The target is a rhodanese-like domain-containing protein from a Candidatus Woesearchaeota archaeon.

Target sequence: MITKINVQEAKDLILKNKSKSDFVILDVRTMEEYNEEHIPSALNIDIRRDDFDEEIAKLNRKKTYLVHCHSGQRSSRAVELMEEWGFTKLYNVVGLLFGH

Starting nanobody sequence: QVQLQESGGGLVQAGGSLRLSCAASGRTFNFKTYAWFRQTPGKEREFVAAIVGSGDILLYADSVKGRLTISRGNAKNTVSLQMNVLKPDDTAVYYCAAGDYEGYNFKYYWGQGTQVTVSS

Predicted complex (target, then binder):
Amino acid sequence: MITKINVQEAKDLILKNKSKSDFVILDVRTMEEYNEEHIPSALNIDIRRDDFDEEIAKLNRKKTYLVHCHSGQRSSRAVELMEEWGFTKLYNVVGLLFGH
Amino acid sequence: QVQLQESGGGLVQAGGSLRLSCAASGRTFNFKTYAWFRQTPGKEREFVAAIVGSGDILLYADSVKGRLTISRGNAKNTVSLQMNVLKPDDTAVYYCAAGDYEGYNFKYYWGQGTQVTVSS
């Protein structure tokens, strides 16, 4: 199940779940974007790399994933693939997470 | 221009085995990712198994783990699904899918399906 959330909802969820080992923040932006600024503890798997599917396949499908990118387009594509492969607890962040 | 064709479906008694095969054509390079899905009438398509990337990472749905085995075929752009200890609940149309990137978008190419029927 994919739950679409806005930026404020994402920040609230991250805060609520920050010490839980079964909650993963997944940043699907480029490594360069991630290195410039990212949510602490976020895992970076760049959707534009030709090994994105392999890196997603390594993840534990039972965990909860909050998936984000810059504005929501890349993360929307990522959650579609993840749902196809049996990930069941997905949040898709839509909006400018790092904008002011 | 990518075409996938499944084969090996049919009727089998419960407890039996079948081997499905899938061949992709219309492309000059190997697909790195293949998956099997299945669907019964009136239900959503269900993920069965995938073999992912150059590292051959294997994924299985919980309902089939230990009974079904996905593997690459001997020929270029082929994949197989070995189906053992079949149950009536495994009755479905089985679809092969091959994954590739179109620009930055991961995309499946789908076959037409092959029927598997497991009788009690």

Every structure and every effect on binding described here comes from computation, and none has been measured.

What happens with I57L, which swaps isoleucine for its isomer in the nanobody's CDR2 (numbering residues sequentially along each chain)?

Prediction: The mutant ranks lower than its parent, the starting design, which is kept. The isoleucine rests against target residues E54, A57 and K58, whereas the leucine mutant cannot be placed reliably on the target. Branching close to the backbone may suit this helical surface.

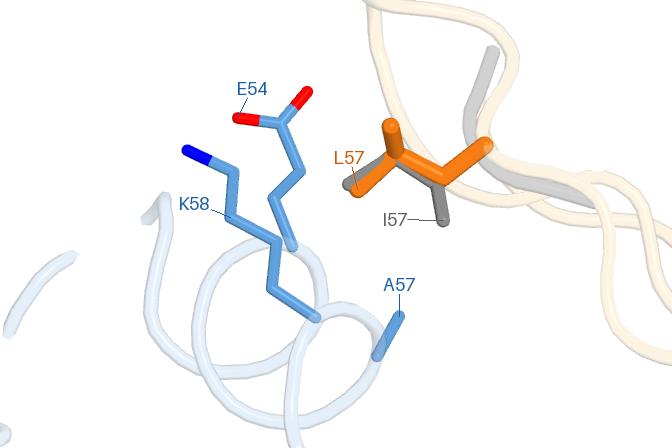
I57L beside target E54, A57 and K58, with the old side chain in gray, the new one in orange and target residues in blue. Only one of the repeated predictions is pictured each time, with dashes for its possible hydrogen bonds; a bond that most other predictions lack is treated as absent in the text.

How does an aromatic ring fare at the same position, with I57F?

Prediction: This mutant also underperforms in silico, so the parent stays. No dependable model shows what becomes of the contacts with target E54, A57 and K58. Phenylalanine is hydrophobic like isoleucine, so the difficulty is plausibly one of size or shape.

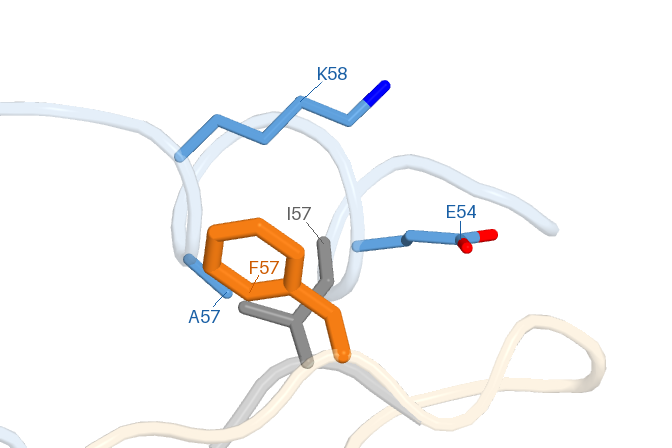
I57F with target residues E54, A57 and K58.

What does Y101K do, replacing a CDR3 tyrosine with a flexible, positively charged lysine?

Prediction: The edit is predicted to be helpful, and the mutant becomes the parent. The tyrosine lies against target D50 and D53, hydrogen bonding to D53 and to the backbone of F52 and D53. Lysine instead bonds to the backbone of target I47 and leans on F52, while binder Y104 gains contacts with target I47, R74 and R77. The benefit may come from this resettling of CDR3, and from a positive charge near the target's aspartates.

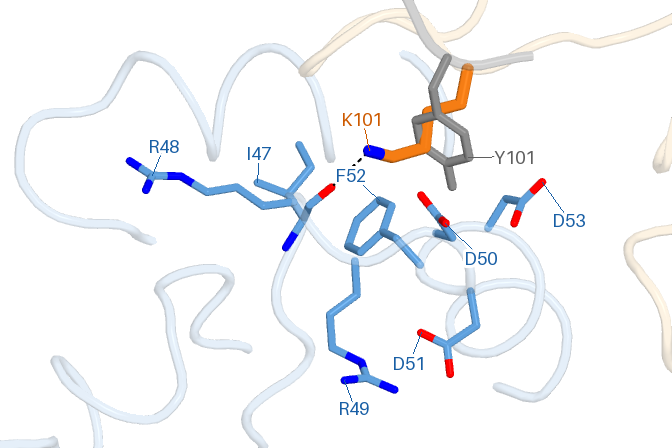
Y101K alongside the target stretch from I47 to D53.

Further along CDR3, what follows when Y108L trades tyrosine for a smaller, nonpolar side chain?

Prediction: The predicted effect is negative, and the edit is dropped. Leucine still touches target E84 but cannot make the tyrosine's hydrogen bond to W85. Elsewhere, binder T33 gains contact with target W85 but loses its bond to D53, binder F37 leaves target E84, and the backbone of binder Y60 loses its bond to target R61. A polar contact at position 108 may help seat the wider interface.

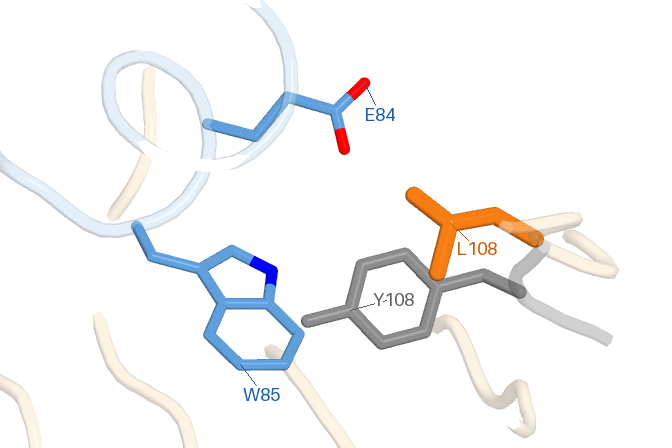
Y108L next to target E84 and W85.

How does the parent respond to K101I, which puts a branched hydrocarbon in place of the CDR3 lysine?

Prediction: The mutant ranks far lower, and lysine stays. Isoleucine has no side-chain donor to replace the hydrogen bond to the backbone of target I47, and no trustworthy bound arrangement emerges. Hydrophobic character alone seems insufficient beside target F52.

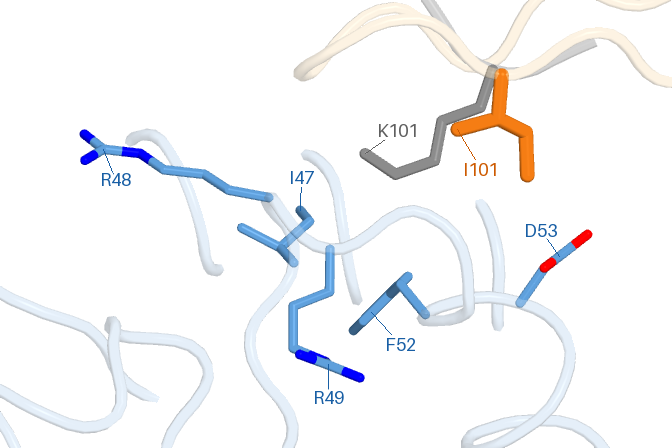
K101I among target I47, R48, R49, F52 and D53.

And if the charge at that position is reversed, with K101E?

Prediction: The result is a much poorer predicted binder, leaving the parent unchanged. Its placement is too uncertain to read contacts from. Glutamate cannot donate lysine's hydrogen bond to the target I47 backbone, and it may be repelled by target D50, D51 and D53.

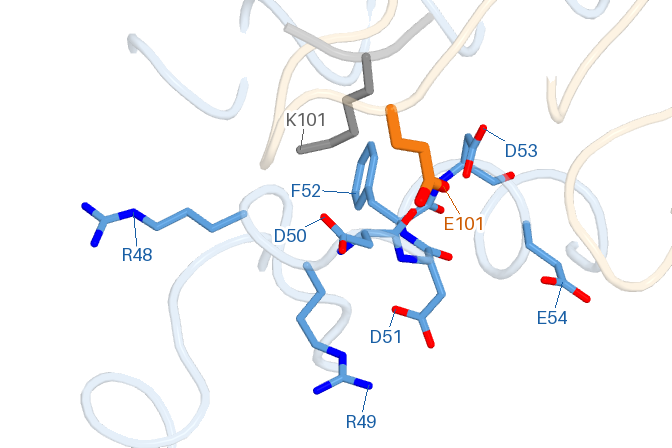
K101E laid onto the parent's pose, with target residues R48 through E54.

Back in CDR2, what comes of giving a glycine a long, basic side chain through G53K?

Prediction: This edit is predicted to be harmful and is not kept. The glycine only grazes target E54. Lysine could in principle pair with that acid, but the mutant yields no reliable complex. The loop may need glycine's small size or backbone freedom.

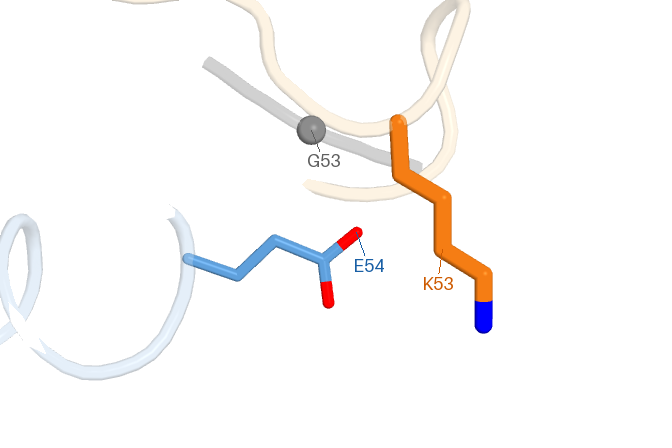
G53K near target E54.

What is the effect of F106D, which exchanges a CDR3 aromatic ring for a short acid?

Prediction: The mutant underperforms heavily in silico, so phenylalanine remains. The ring sits against target D53 and L81, and with aspartate the model finds no convincing way to dock the binder. A likely reason is that the edit removes nonpolar packing while putting a negative charge between a leucine and another acid.

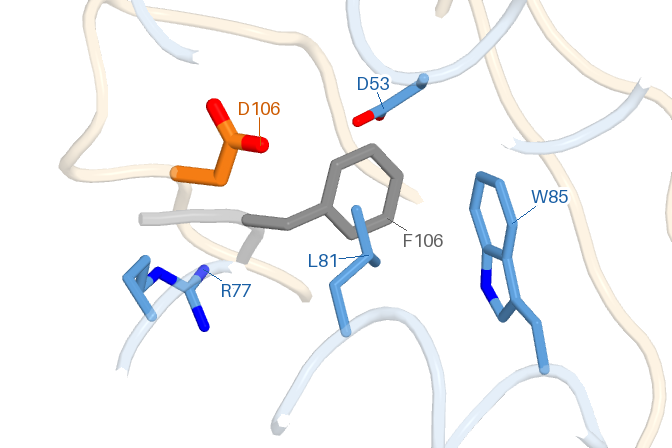
F106D with target D53, R77, L81 and W85.

What happens when G99Y puts a large aromatic side chain on a glycine at the start of CDR3?

Prediction: The mutant ranks far higher and becomes the parent, now carrying Y101K and G99Y. Glycine makes no consistent contact with the target, while tyrosine presses against target L81. The ring probably fills unused space and covers a hydrophobic part of that helix.

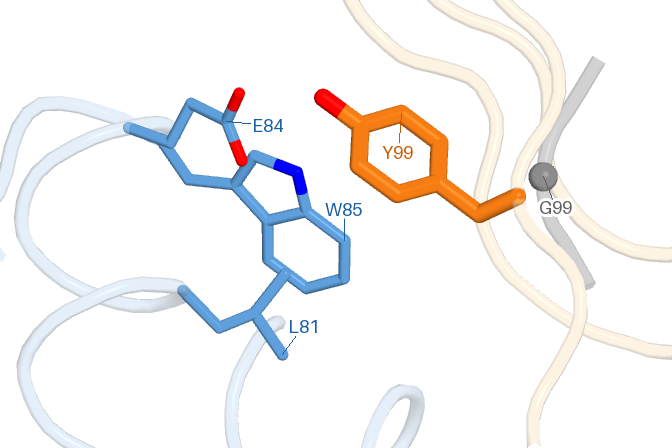
G99Y beside target L81, E84 and W85.

How does another CDR3 glycine take to a side chain, in G103V?

Prediction: The predicted effect is negative, and glycine is retained. It only brushes target I47 and R48, whereas valine packs against R48, so the contacts do not explain the decline. One possibility is that valine restricts a turn the loop needs.

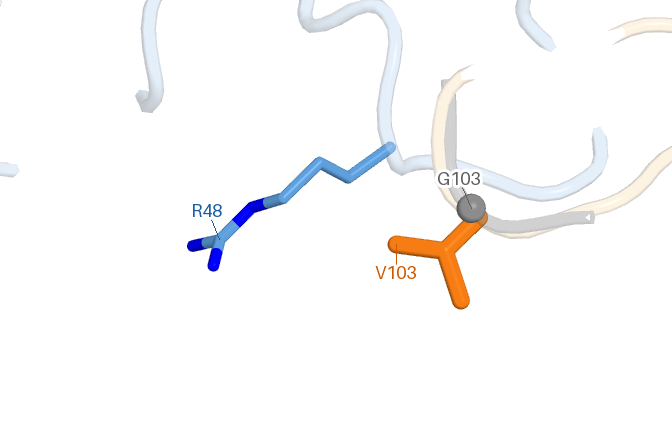
G103V next to target R48.

What does I57V do, shortening the CDR2 isoleucine by one carbon?

Prediction: The edit is predicted to be harmless but brings no gain, so the parent keeps isoleucine. In this parent, isoleucine contacts target A57 and K58; valine touches both and E54 too. Unlike leucine and phenylalanine, valine shares isoleucine's branching at the beta carbon. That suggests a shape preference, although those two edits were made in an earlier parent.

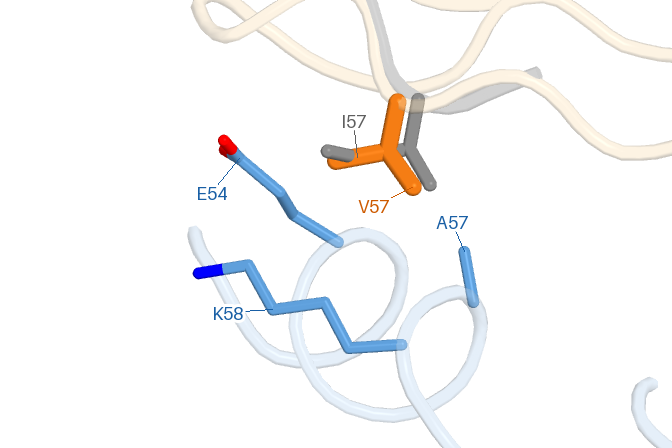
I57V with target E54, A57 and K58.

Nearby in CDR2, how does the unbranched, flexible side chain of L59M compare?

Prediction: Mutant and parent rank about level, and the edit is not carried forward. Methionine meets the same target residues as leucine: A57, R61 and W85. This patch appears to accept either medium-sized nonpolar side chain.

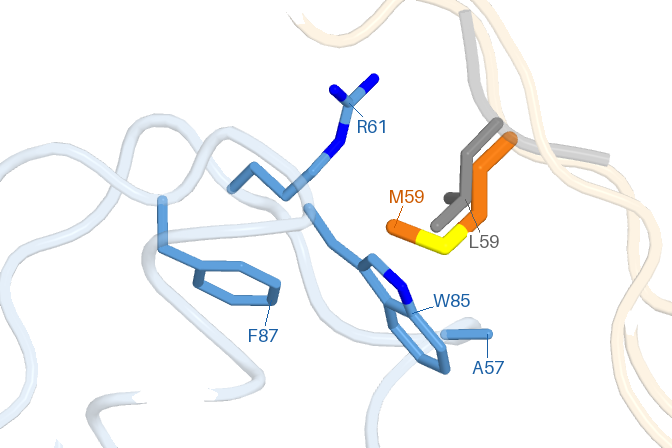
L59M among target A57, R61, W85 and F87.

What changes when Y108F removes just the hydroxyl from this CDR3 tyrosine?

Prediction: The mutant is a poorer predicted binder and is set aside. In the current parent, the tyrosine both touches target E84 and hydrogen bonds to it. Phenylalanine gives up those interactions and lies against target L81 instead. Together with Y108L, this points to the value of a hydrogen-bonding group here.

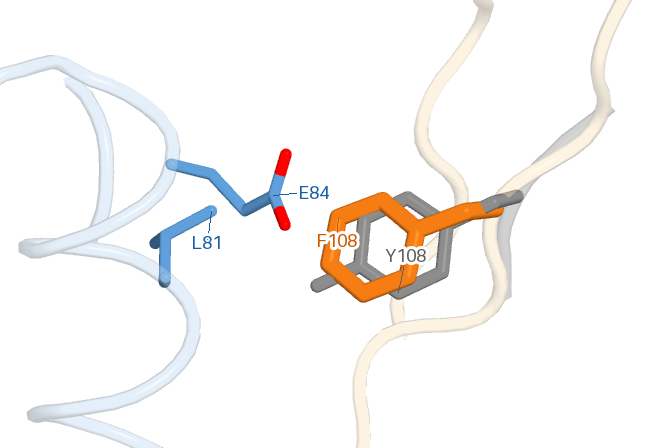
Y108F beside target L81 and E84.

How does a small, neutral, polar residue fare in CDR3 with F106S?

Prediction: It ranks lower, and the parent stands. The phenylalanine, now nestled against target F52 and L81, gives way to a serine that makes a backbone hydrogen bond with target R77. Binder T33 also loses its bond to target D53. The new polar contact apparently cannot make up for the ring's packing, in keeping with F106D.

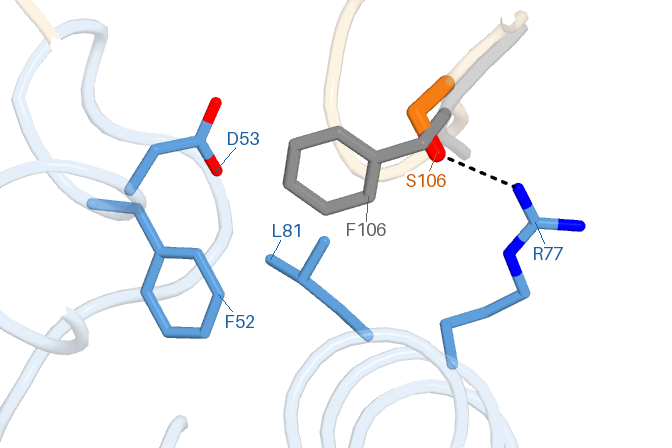
F106S with target F52, D53, R77 and L81.

What results from L59F, which brings an aromatic ring to this CDR2 position?

Prediction: The edit is predicted to be harmful, so leucine stays. Phenylalanine maintains contact with target R61 and W85 but loses A57. Since leucine and methionine both reach that alanine, the rigid ring may fit the space less well.

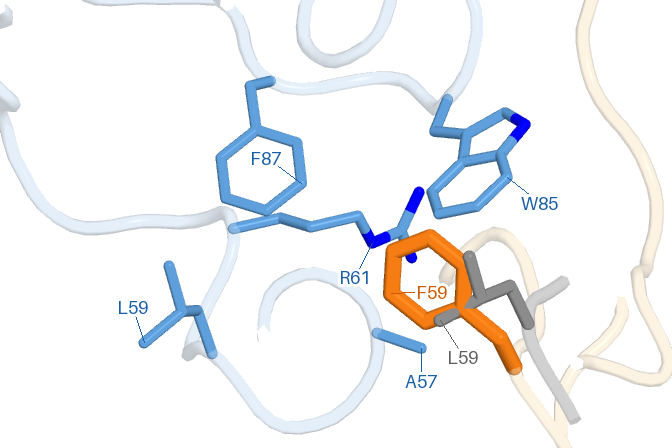
Binder edit L59F with the target's A57, L59, R61, W85 and F87.

What happens with Y108R, which replaces the CDR3 tyrosine with a long, positively charged arginine?

Prediction: The mutant outperforms the parent in silico and takes its place. Arginine preserves the packing against target E84 and turns the hydrogen bond into a salt bridge. Binder Y99 gains a hydrogen bond to target W85 and binder Y104 reaches target Q73, though binder N105 loses its bond to target R77. Charge pairing is a plausible source of the gain, and it fits the poorer showing of leucine and phenylalanine here.

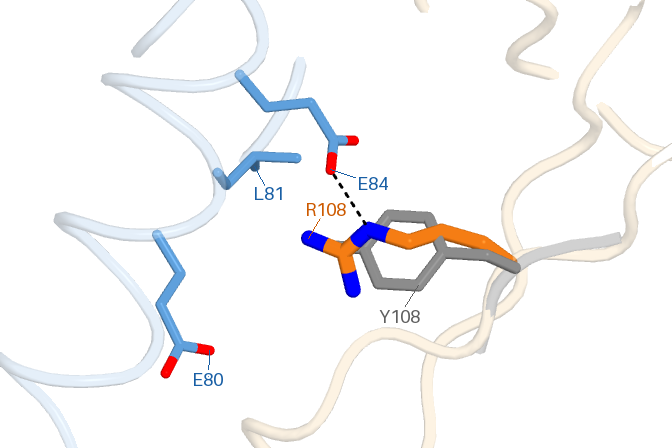
Y108R alongside target E80, L81 and E84.

The best design overall combines Y101K, G99Y and Y108R. It ranks far higher than the starting nanobody, and its interface is modelled with confidence.

Final sequence: QVQLQESGGGLVQAGGSLRLSCAASGRTFNFKTYAWFRQTPGKEREFVAAIVGSGDILLYADSVKGRLTISRGNAKNTVSLQMNVLKPDDTAVYYCAAYDKEGYNFKRYWGQGTQVTVSS

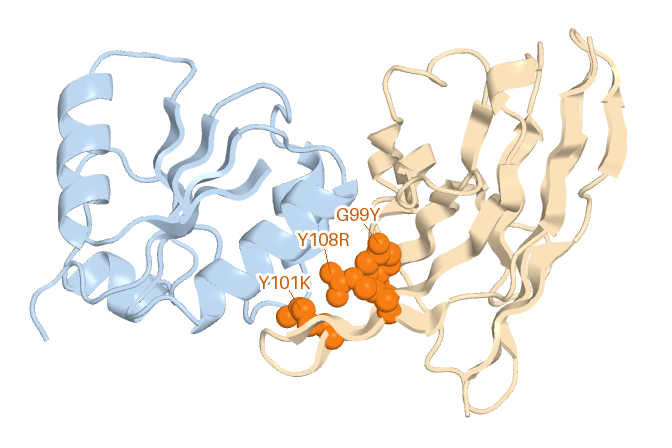
The whole final complex, with the target in pale blue, the binder in pale orange and the side chains from G99Y, Y101K and Y108R as orange spheres.

Against this target, the predictions favor a CDR3 that combines aromatic packing with well-placed positive charges. At binder position 99 they favor tyrosine, which in the final model covers target L81, E84 and W85 and hydrogen bonds to the latter two. Phenylalanine suits position 106, against target I47, F52 and L81. Lysine suits position 101, where it bonds to the backbone of the target's I47, R48 and R49, and arginine suits position 108, opposite target E84. Binder Y104, never edited, spans that same target loop and the helix bearing Q73, R74 and R77.

In CDR2, the predictions favor moderate nonpolar side chains: isoleucine or valine at 57, along target E54, A57 and K58, and leucine or methionine at 59, against target A57, R61 and W85. Unedited binder residues complete the modelled interface, including T33, F47 and V52 around target W85, and D62 in a salt bridge with target K62.

The predictions disfavor leucine or phenylalanine at binder position 57, phenylalanine at 59, isoleucine or glutamate at 101, small polar or acidic residues at 106, and purely nonpolar residues at 108. The binder's glycines are best judged individually: position 99 rewards a ring that reaches the target's hydrophobic surface, while glycine is preferred to lysine at 53 and to valine at 103.